# Side-chain changes in a minibinder for a HicB-like antitoxin

The target is a bacterial protein with a HicB-like antitoxin domain, of the kind found in toxin-antitoxin systems. Its binding site combines a largely nonpolar helical face, bordered by glutamates, with a neighbouring loop and strand.

Target sequence: MLFIYPAIFHKENNSYWVEFPDLEGCQTYGDTLNETMEYAQEALAAYLLTLLEQNLTLAQPSDISSISHSSDSFATLVTCDINQYKDTKAVKKTLTIPAWLNERALAMNINFSQVLQEALLTKIQTK

Starting binder sequence: SREEVRRLYAEYMRKLRAIFAEYKADMANPDGKMSSLDIILKTARRQVAALVEYQAKLAEVLQ

Predicted starting complex, target first:
Amino acid sequence: MLFIYPAIFHKENNSYWVEFPDLEGCQTYGDTLNETMEYAQEALAAYLLTLLEQNLTLAQPSDISSISHSSDSFATLVTCDINQYKDTKAVKKTLTIPAWLNERALAMNINFSQVLQEALLTKIQTK
Amino acid sequence: SREEVRRLYAEYMRKLRAIFAEYKADMANPDGKMSSLDIILKTARRQVAALVEYQAKLAEVLQ
């Protein structure tokens, strides 16, 4: 499951600090642009996972074109895959679906568990 | 109650700055006890906790 949020990278001497306009308080810091982007991805994932664990709403990401920033900063998109960071106990669920749907999904080699997880995460988001 | 709202926000900002300062200190001293990911996870939990506390106090003031 991929999430994408706009971030503002503030250059400070030879380092960067990062904030996420839609995720108040989510901040990180790095000594190079590459390191800062890596930490921003990890901070985003950690922050979103914390919200989900506490059953808090996930704010919808803003359009990056609507993000204002100072001349010594820039806005960019940050992505994360929360499945990489979630060490979750799997829970078995027994479900039924129409036979025609099952046959088509199997013919397409669809991963039922992955599709279900993505759909549930989407429903958990506010909007 | 504009003064109360401003005071709550100032308190929240102070907490965020403190969390961030500790994050930077932890990252600068990678003594091998905690990975960078461990530090980031700890920091995220503190950041969310601060937000939740601020939002609860703000909601109480705006009643």

The 63-residue binder laid its first helix mainly along the target's loop and strand, Glu24 to Tyr29, and its second against the target helix carrying Tyr39 to Leu51. All structures and outcomes were computed rather than measured, with each effect judged by comparing predicted interfaces.

## 1. L51V

Binder Leu51, on the second helix, only grazed target Glu24 and Tyr47. Changing it to valine was predicted to weaken binding, so leucine stayed. Valine rested against target Glu24, which also gained a hydrogen bond from binder Tyr12, but binder Tyr23, Ser36 and Leu37 lost contacts farther away. The binder may have shifted in its seat.

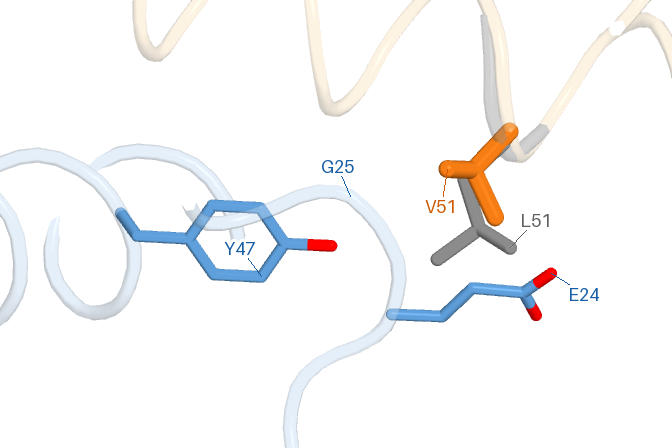
L51V beside target Glu24, Gly25 and Tyr47, with the old side chain gray, the new one orange and target residues blue. Throughout, dashed lines are the polar contacts of just the one model drawn; the discussion ignores those that don't recur across predictions.

## 2. A44Y

Binder Ala44, midway along the second helix, lay against target Ala46. With tyrosine there, predicted affinity fell sharply. No reliable arrangement of the complex emerged, probably because a ring could not fit where the helices approached so closely.

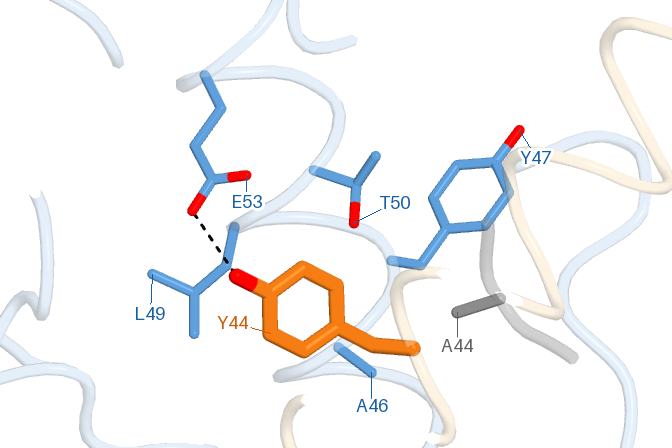
A44Y with target Ala46, Tyr47 and Thr50.

## 3. Y12N

On the first helix, binder Tyr12 leaned on target Glu24. Asparagine left predicted binding about the same and was not adopted. Its amide hydrogen-bonded to that glutamate, perhaps compensating for the missing ring, and binder Val52 picked up target Leu56.

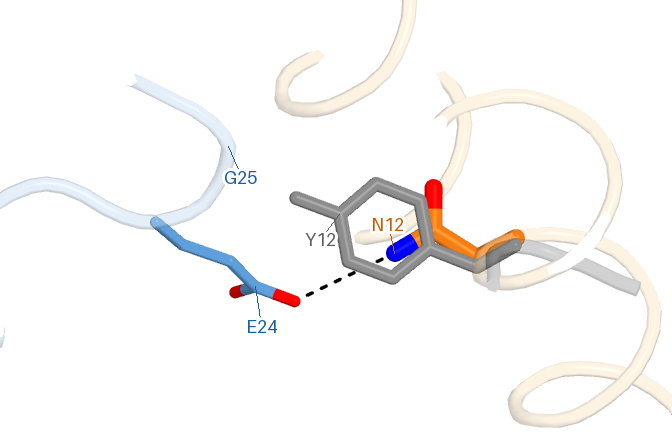
Y12N near target Glu24 and Gly25.

## 4. Y12R

This mutant exchanged the same tyrosine, and its contact with target Glu24, for arginine. The modelled interaction got weaker. Arginine kept the contact and added a salt bridge, so the contacts do not explain the loss. An exposed ion pair may simply have repaid too little of the cost of ordering and desolvating a long side chain.

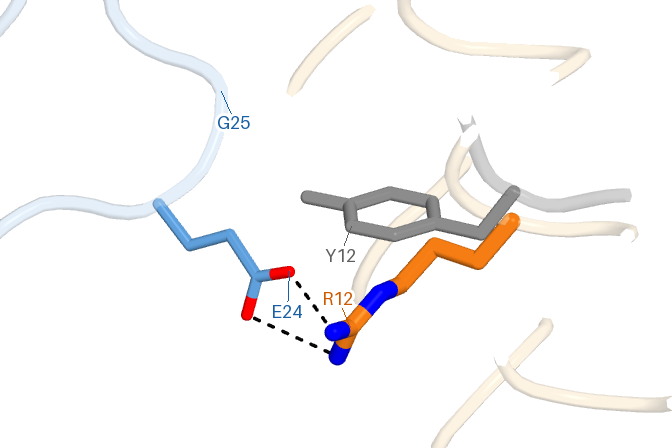
Y12R near target Glu24 and Gly25.

## 5. Y12R+Y23A

Here the change opposite target Glu24 was paired with removal of the ring of binder Tyr23. That first-helix residue had lain on target Thr28 and Tyr29, hydrogen-bonding to the former and to the backbone of the latter. The mutant was a poorer predicted binder than the start.

Binder Arg12 again formed its salt bridge, while Ala23 made no lasting contact. Binder Ser36 gained a hydrogen bond to target Tyr39, but Leu37 left target Tyr85 and Gln47 lost its bond to the target's Gln27 backbone. Since Y12R was unfavorable alone, the alanine's share is uncertain.

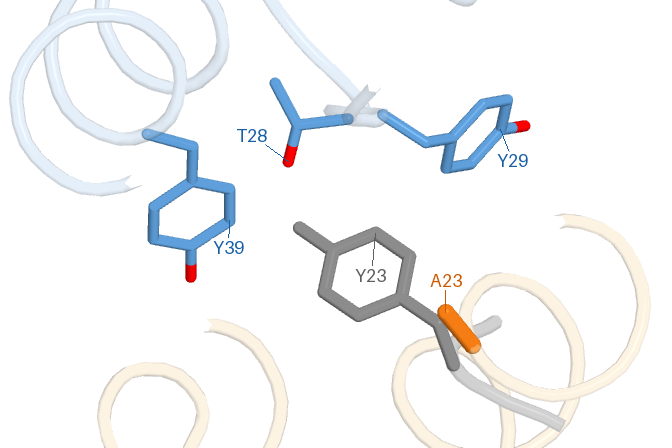
Y23A with target Thr28, Tyr29 and Tyr39.

## 6. Y9F

Binder Tyr9, early in the first helix, just brushed target Glu24. Removing its hydroxyl was predicted to diminish binding. Phenylalanine made the same marginal contact, leaving no evident explanation at the interface.

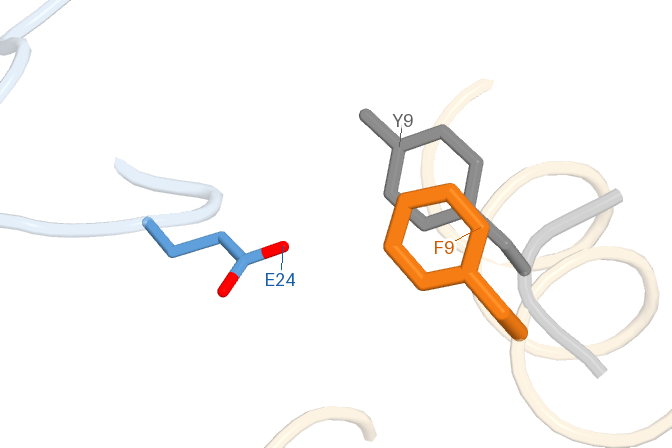
Y9F and target Glu24.

## 7. Y23W+Q47R

Tryptophan replaced binder Tyr23 over target Thr28 and Tyr29, and arginine replaced binder Gln47 on the second helix. The glutamine had hydrogen-bonded to the target backbone at Gly25 and Gln27 while touching Gly25 and Tyr47. Predicted affinity fell steeply, and the binder could not be placed with confidence. Arginine cannot reproduce an amide's paired donor and acceptor, and tryptophan lacks the hydroxyl, so either change could have been responsible.

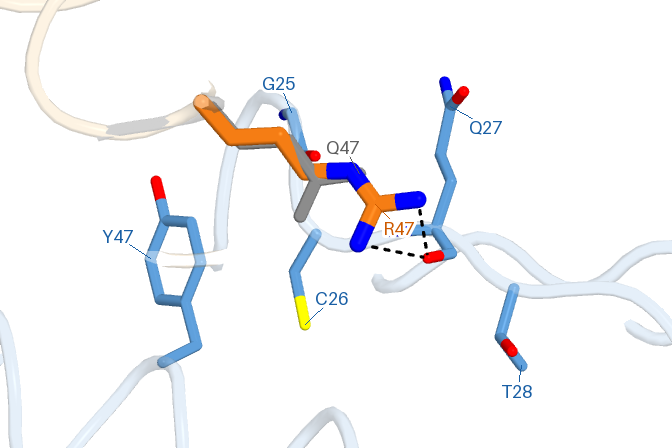
Q47R among target Gly25, Gln27 and Tyr47.

## 8. Y23R

Binder Tyr23 was next changed alone, putting arginine where the ring had met target Thr28 and Tyr29. This was predicted to weaken binding greatly. Arginine only skimmed target Tyr39, binder Met27 and Ser36 came away from that residue, and binder Phe20 lost target Trp17. The alanine-containing mutant had suffered less, suggesting that a long, charged chain was a liability beyond the loss of the ring.

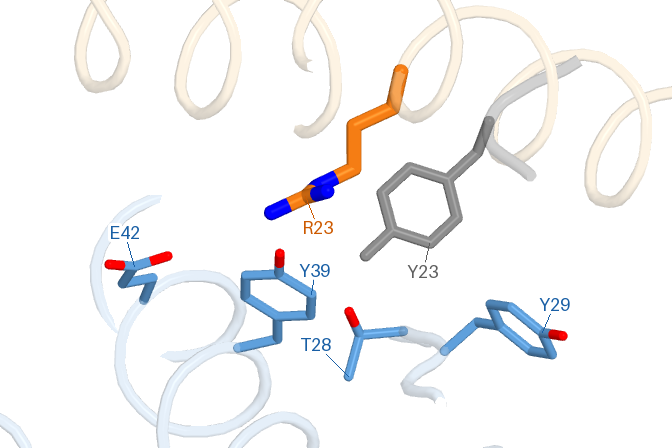
Y23R with target Thr28, Tyr29, Tyr39 and Glu42.

## 9. F20Y+R45V

Binder Phe20, on the first helix, covered target Trp17, Gln27, Thr28 and Tyr29, whereas Arg45, on the second, scarcely reached target Thr50 and Glu53. With tyrosine and valine in their places, the modelled interaction became far weaker and had no dependable geometry. The added hydroxyl may have crowded the strand, or valine may have suited the helix poorly. The start remained the best design so far.

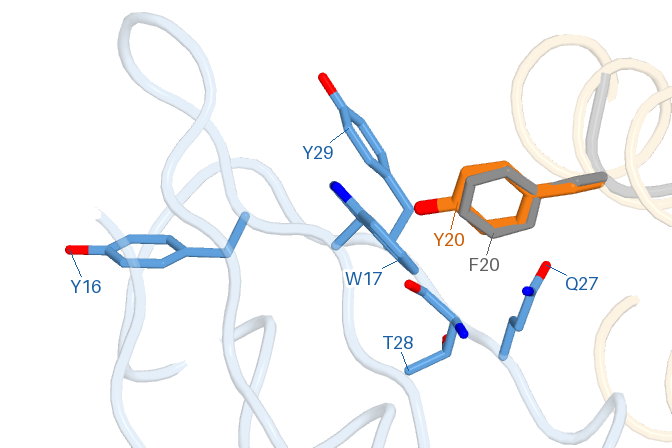
F20Y, laid onto the earlier design's pose, with target Trp17, Gln27, Thr28 and Tyr29.

## 10. L37F

Near the beginning of the second helix, binder Leu37 touched target Glu42 and Tyr85. Phenylalanine was predicted to strengthen binding, and this mutant became the best design so far. The ring kept both partners and reached target Ala46, while binder Arg45 settled against target Thr50. Fuller coverage of this patch apparently outweighed contacts lost by binder Tyr23, Ser36 and Gln47.

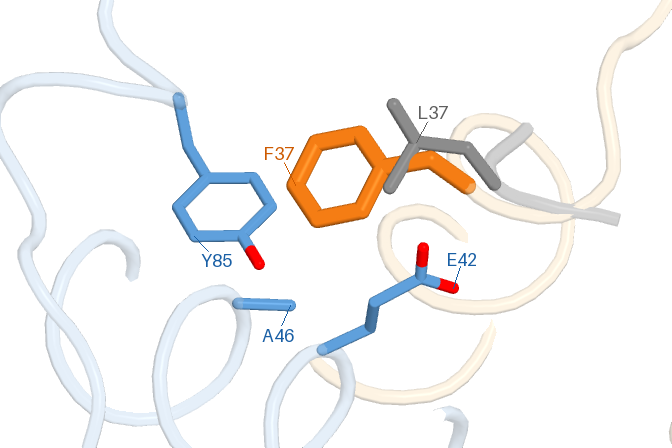
L37F with target Glu42, Ala46 and Tyr85.

## 11. A44I+V48Y

In the L37F background, binder Ala44 met target Ala46 and Tyr47, and Val48, a turn along, nestled among target Tyr47, Thr50 and Leu51. Enlarging both gave a much poorer predicted binder, with no well-defined bound position. Overfilling of the helical face seems likely, though this mutant cannot apportion the blame.

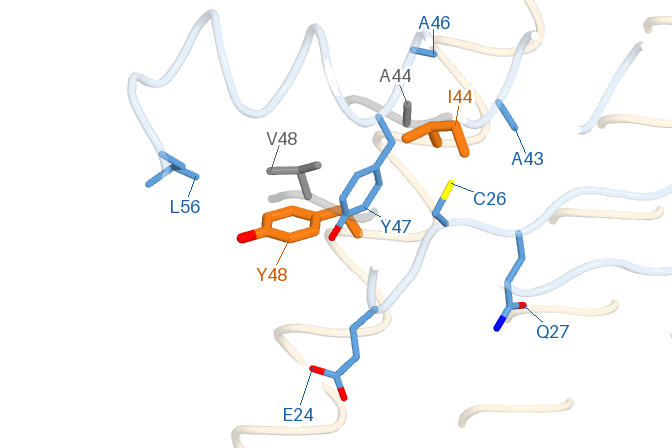
A44I+V48Y with target Ala43, Ala46, Tyr47 and Leu56.

## 12. V48Q

Binder Val48 alone became glutamine, facing the same target Tyr47, Thr50 and Leu51. The change was predicted to diminish binding severely, and the docking became uncertain. A longer, polar side chain probably fitted badly into a patch that had accommodated a compact hydrocarbon.

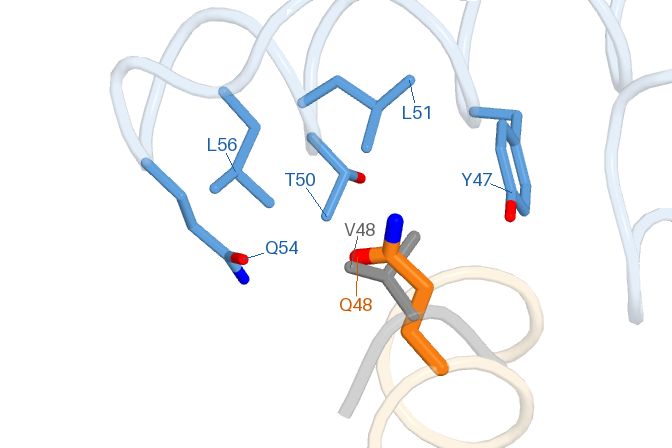
V48Q with target Tyr47, Thr50 and Leu51.

## 13. K15L

Binder Lys15, on the first helix, had no persistent partner on the target. Predicted affinity held about level with leucine, which was not kept. It made no lasting contact either, consistent with a position outside the interface.

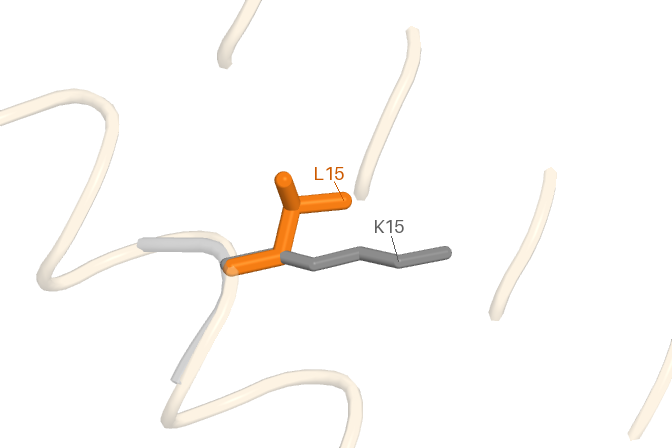
K15L, with no target residue near enough to be drawn.

## 14. I40A

Binder Ile40, on the second helix, pressed against target Tyr39, Glu42 and Ala43. Trimming it to alanine was predicted to boost binding, and the change was carried forward with L37F.

Alanine touched only target Glu42, and binder Arg45 left target Thr50. However, binder Ser36 now hydrogen-bonded to target Glu42, and Phe37 extended to target Ala45. Isoleucine may have propped the helices apart, so that losing its contacts let its neighbours sit better.

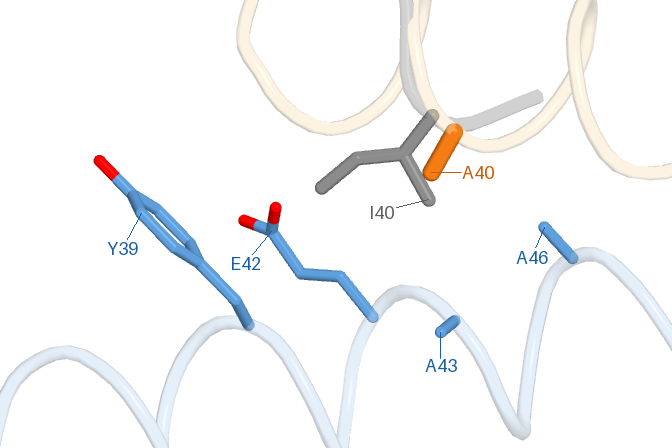
I40A opposite target Tyr39, Glu42, Ala43 and Ala46.

## 15. Y9K+F20L

In the best design so far, binder Tyr9 had no stable target contact, and Phe20 lay on target Gln27 and Thr28. With lysine and leucine in their places, predicted affinity rose, and both were retained.

Binder Lys9 stayed clear of the target, and Leu20 kept the ring's partners. Binder Gln47 recovered its hydrogen bond to the target's Gln27 backbone and its contact with Tyr47. The smaller leucine may have eased the approach to the strand, or lysine may have complemented the acidic target, but neither change was tested alone.

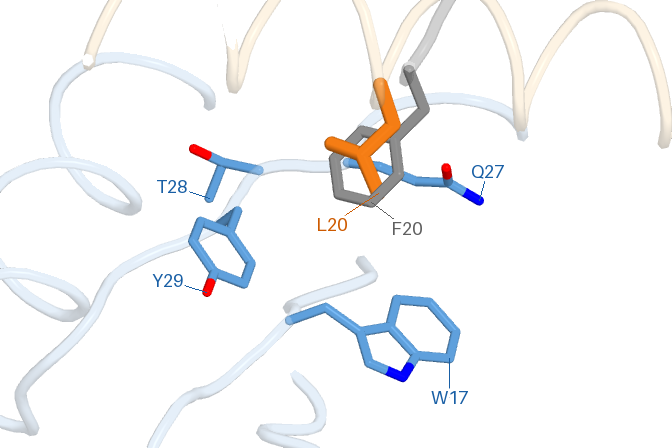
F20L with target Trp17, Gln27, Thr28 and Tyr29.

## 16. S36R

Arginine replaced binder Ser36, the second-helix residue hydrogen-bonded to target Glu42. The modelled interaction was about as strong as before, so serine stayed. Arginine lay along target Glu38, Tyr39 and Glu42, forming salt bridges with the glutamates, and binder Phe37 reached target Leu49. Those gains were perhaps offset as binder Tyr12 left target Glu24 and Ala40 left target Glu42.

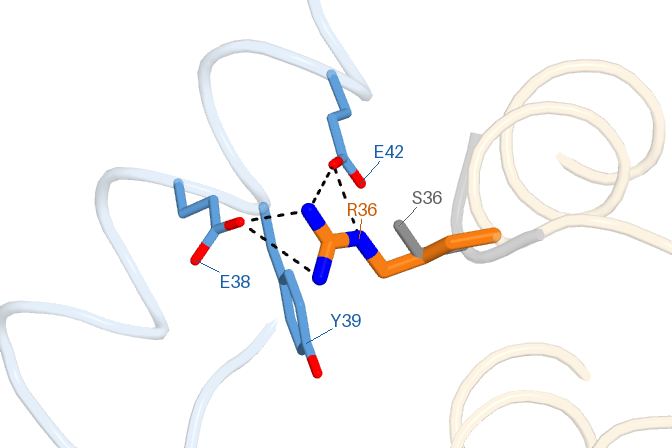
S36R with target Glu38, Tyr39 and Glu42.

## 17. A44I

Binder Ala44, still against target Ala46 and Tyr47, was now changed to isoleucine alone. This was predicted to weaken binding drastically. Isoleucine added target Cys26 and the second helix gained other contacts, but binder Leu16 lost target Gly25, and Leu20 lost target Gln27 and Thr28. The extra bulk seems to have levered the first helix away from the loop and strand.

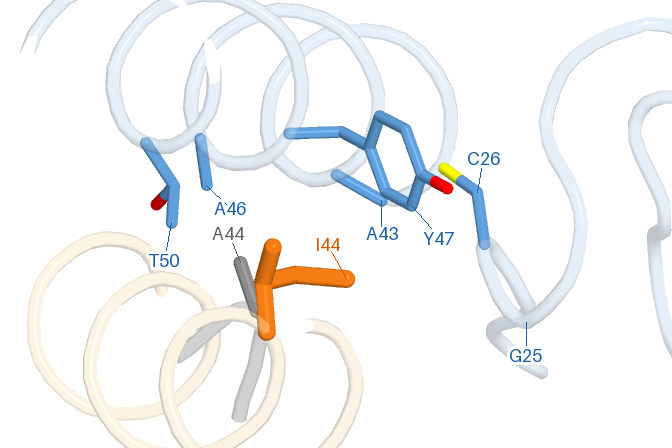
A44I among target Cys26, Ala46 and Tyr47.

## 18. L41Q

Binder Leu41, on the second helix, rested on target Ala46. Glutamine made little difference to predicted binding and was not adopted. It hardly reached that alanine, suggesting that the leucine's contact had contributed little.

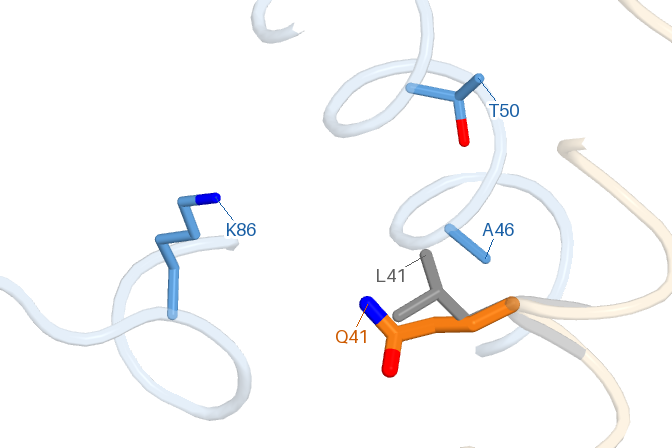
L41Q with target Ala46, Thr50 and Lys86.

## The best design overall

The top-ranked variant was mutant 15, carrying Y9K+F20L+L37F+I40A. It was a far better predicted binder than the start, with a confidently modelled interface.

Final sequence: SREEVRRLKAEYMRKLRAILAEYKADMANPDGKMSSFDIALKTARRQVAALVEYQAKLAEVLQ

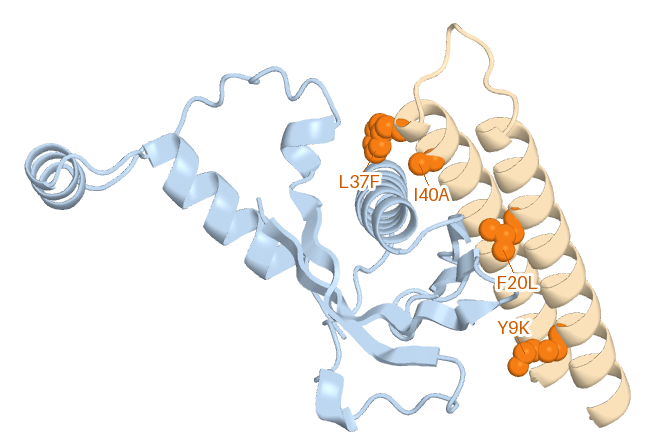
The whole final complex, with the target pale blue, the binder pale orange and side chains that differ from the start as orange spheres.

## What this target wants from a binder

Against the target helix, the predictions favored close packing: an aromatic ring at binder position 37, alanines at 40 and 44, and a compact nonpolar valine at 48. Along the target's loop and strand, they favored keeping binder Tyr23, with its ring and hydroxyl, and Gln47, whose amide engaged the backbone, although Gln47 was never changed alone. Binder Leu16 and Leu20 supplied nonpolar contact there, with Leu20 supported only in combination with Lys9.

Binder positions 15, 36 and 41 tolerated the changes tried, and 12 accepted asparagine. The predictions argued most strongly against bulk at 44, glutamine at 48 and arginine at 23, and also against valine at 51 and phenylalanine at 9. New salt bridges from 12 or 36 brought no predicted gain, so despite the target's many glutamates, a good steric fit appeared to matter more than added ion pairs.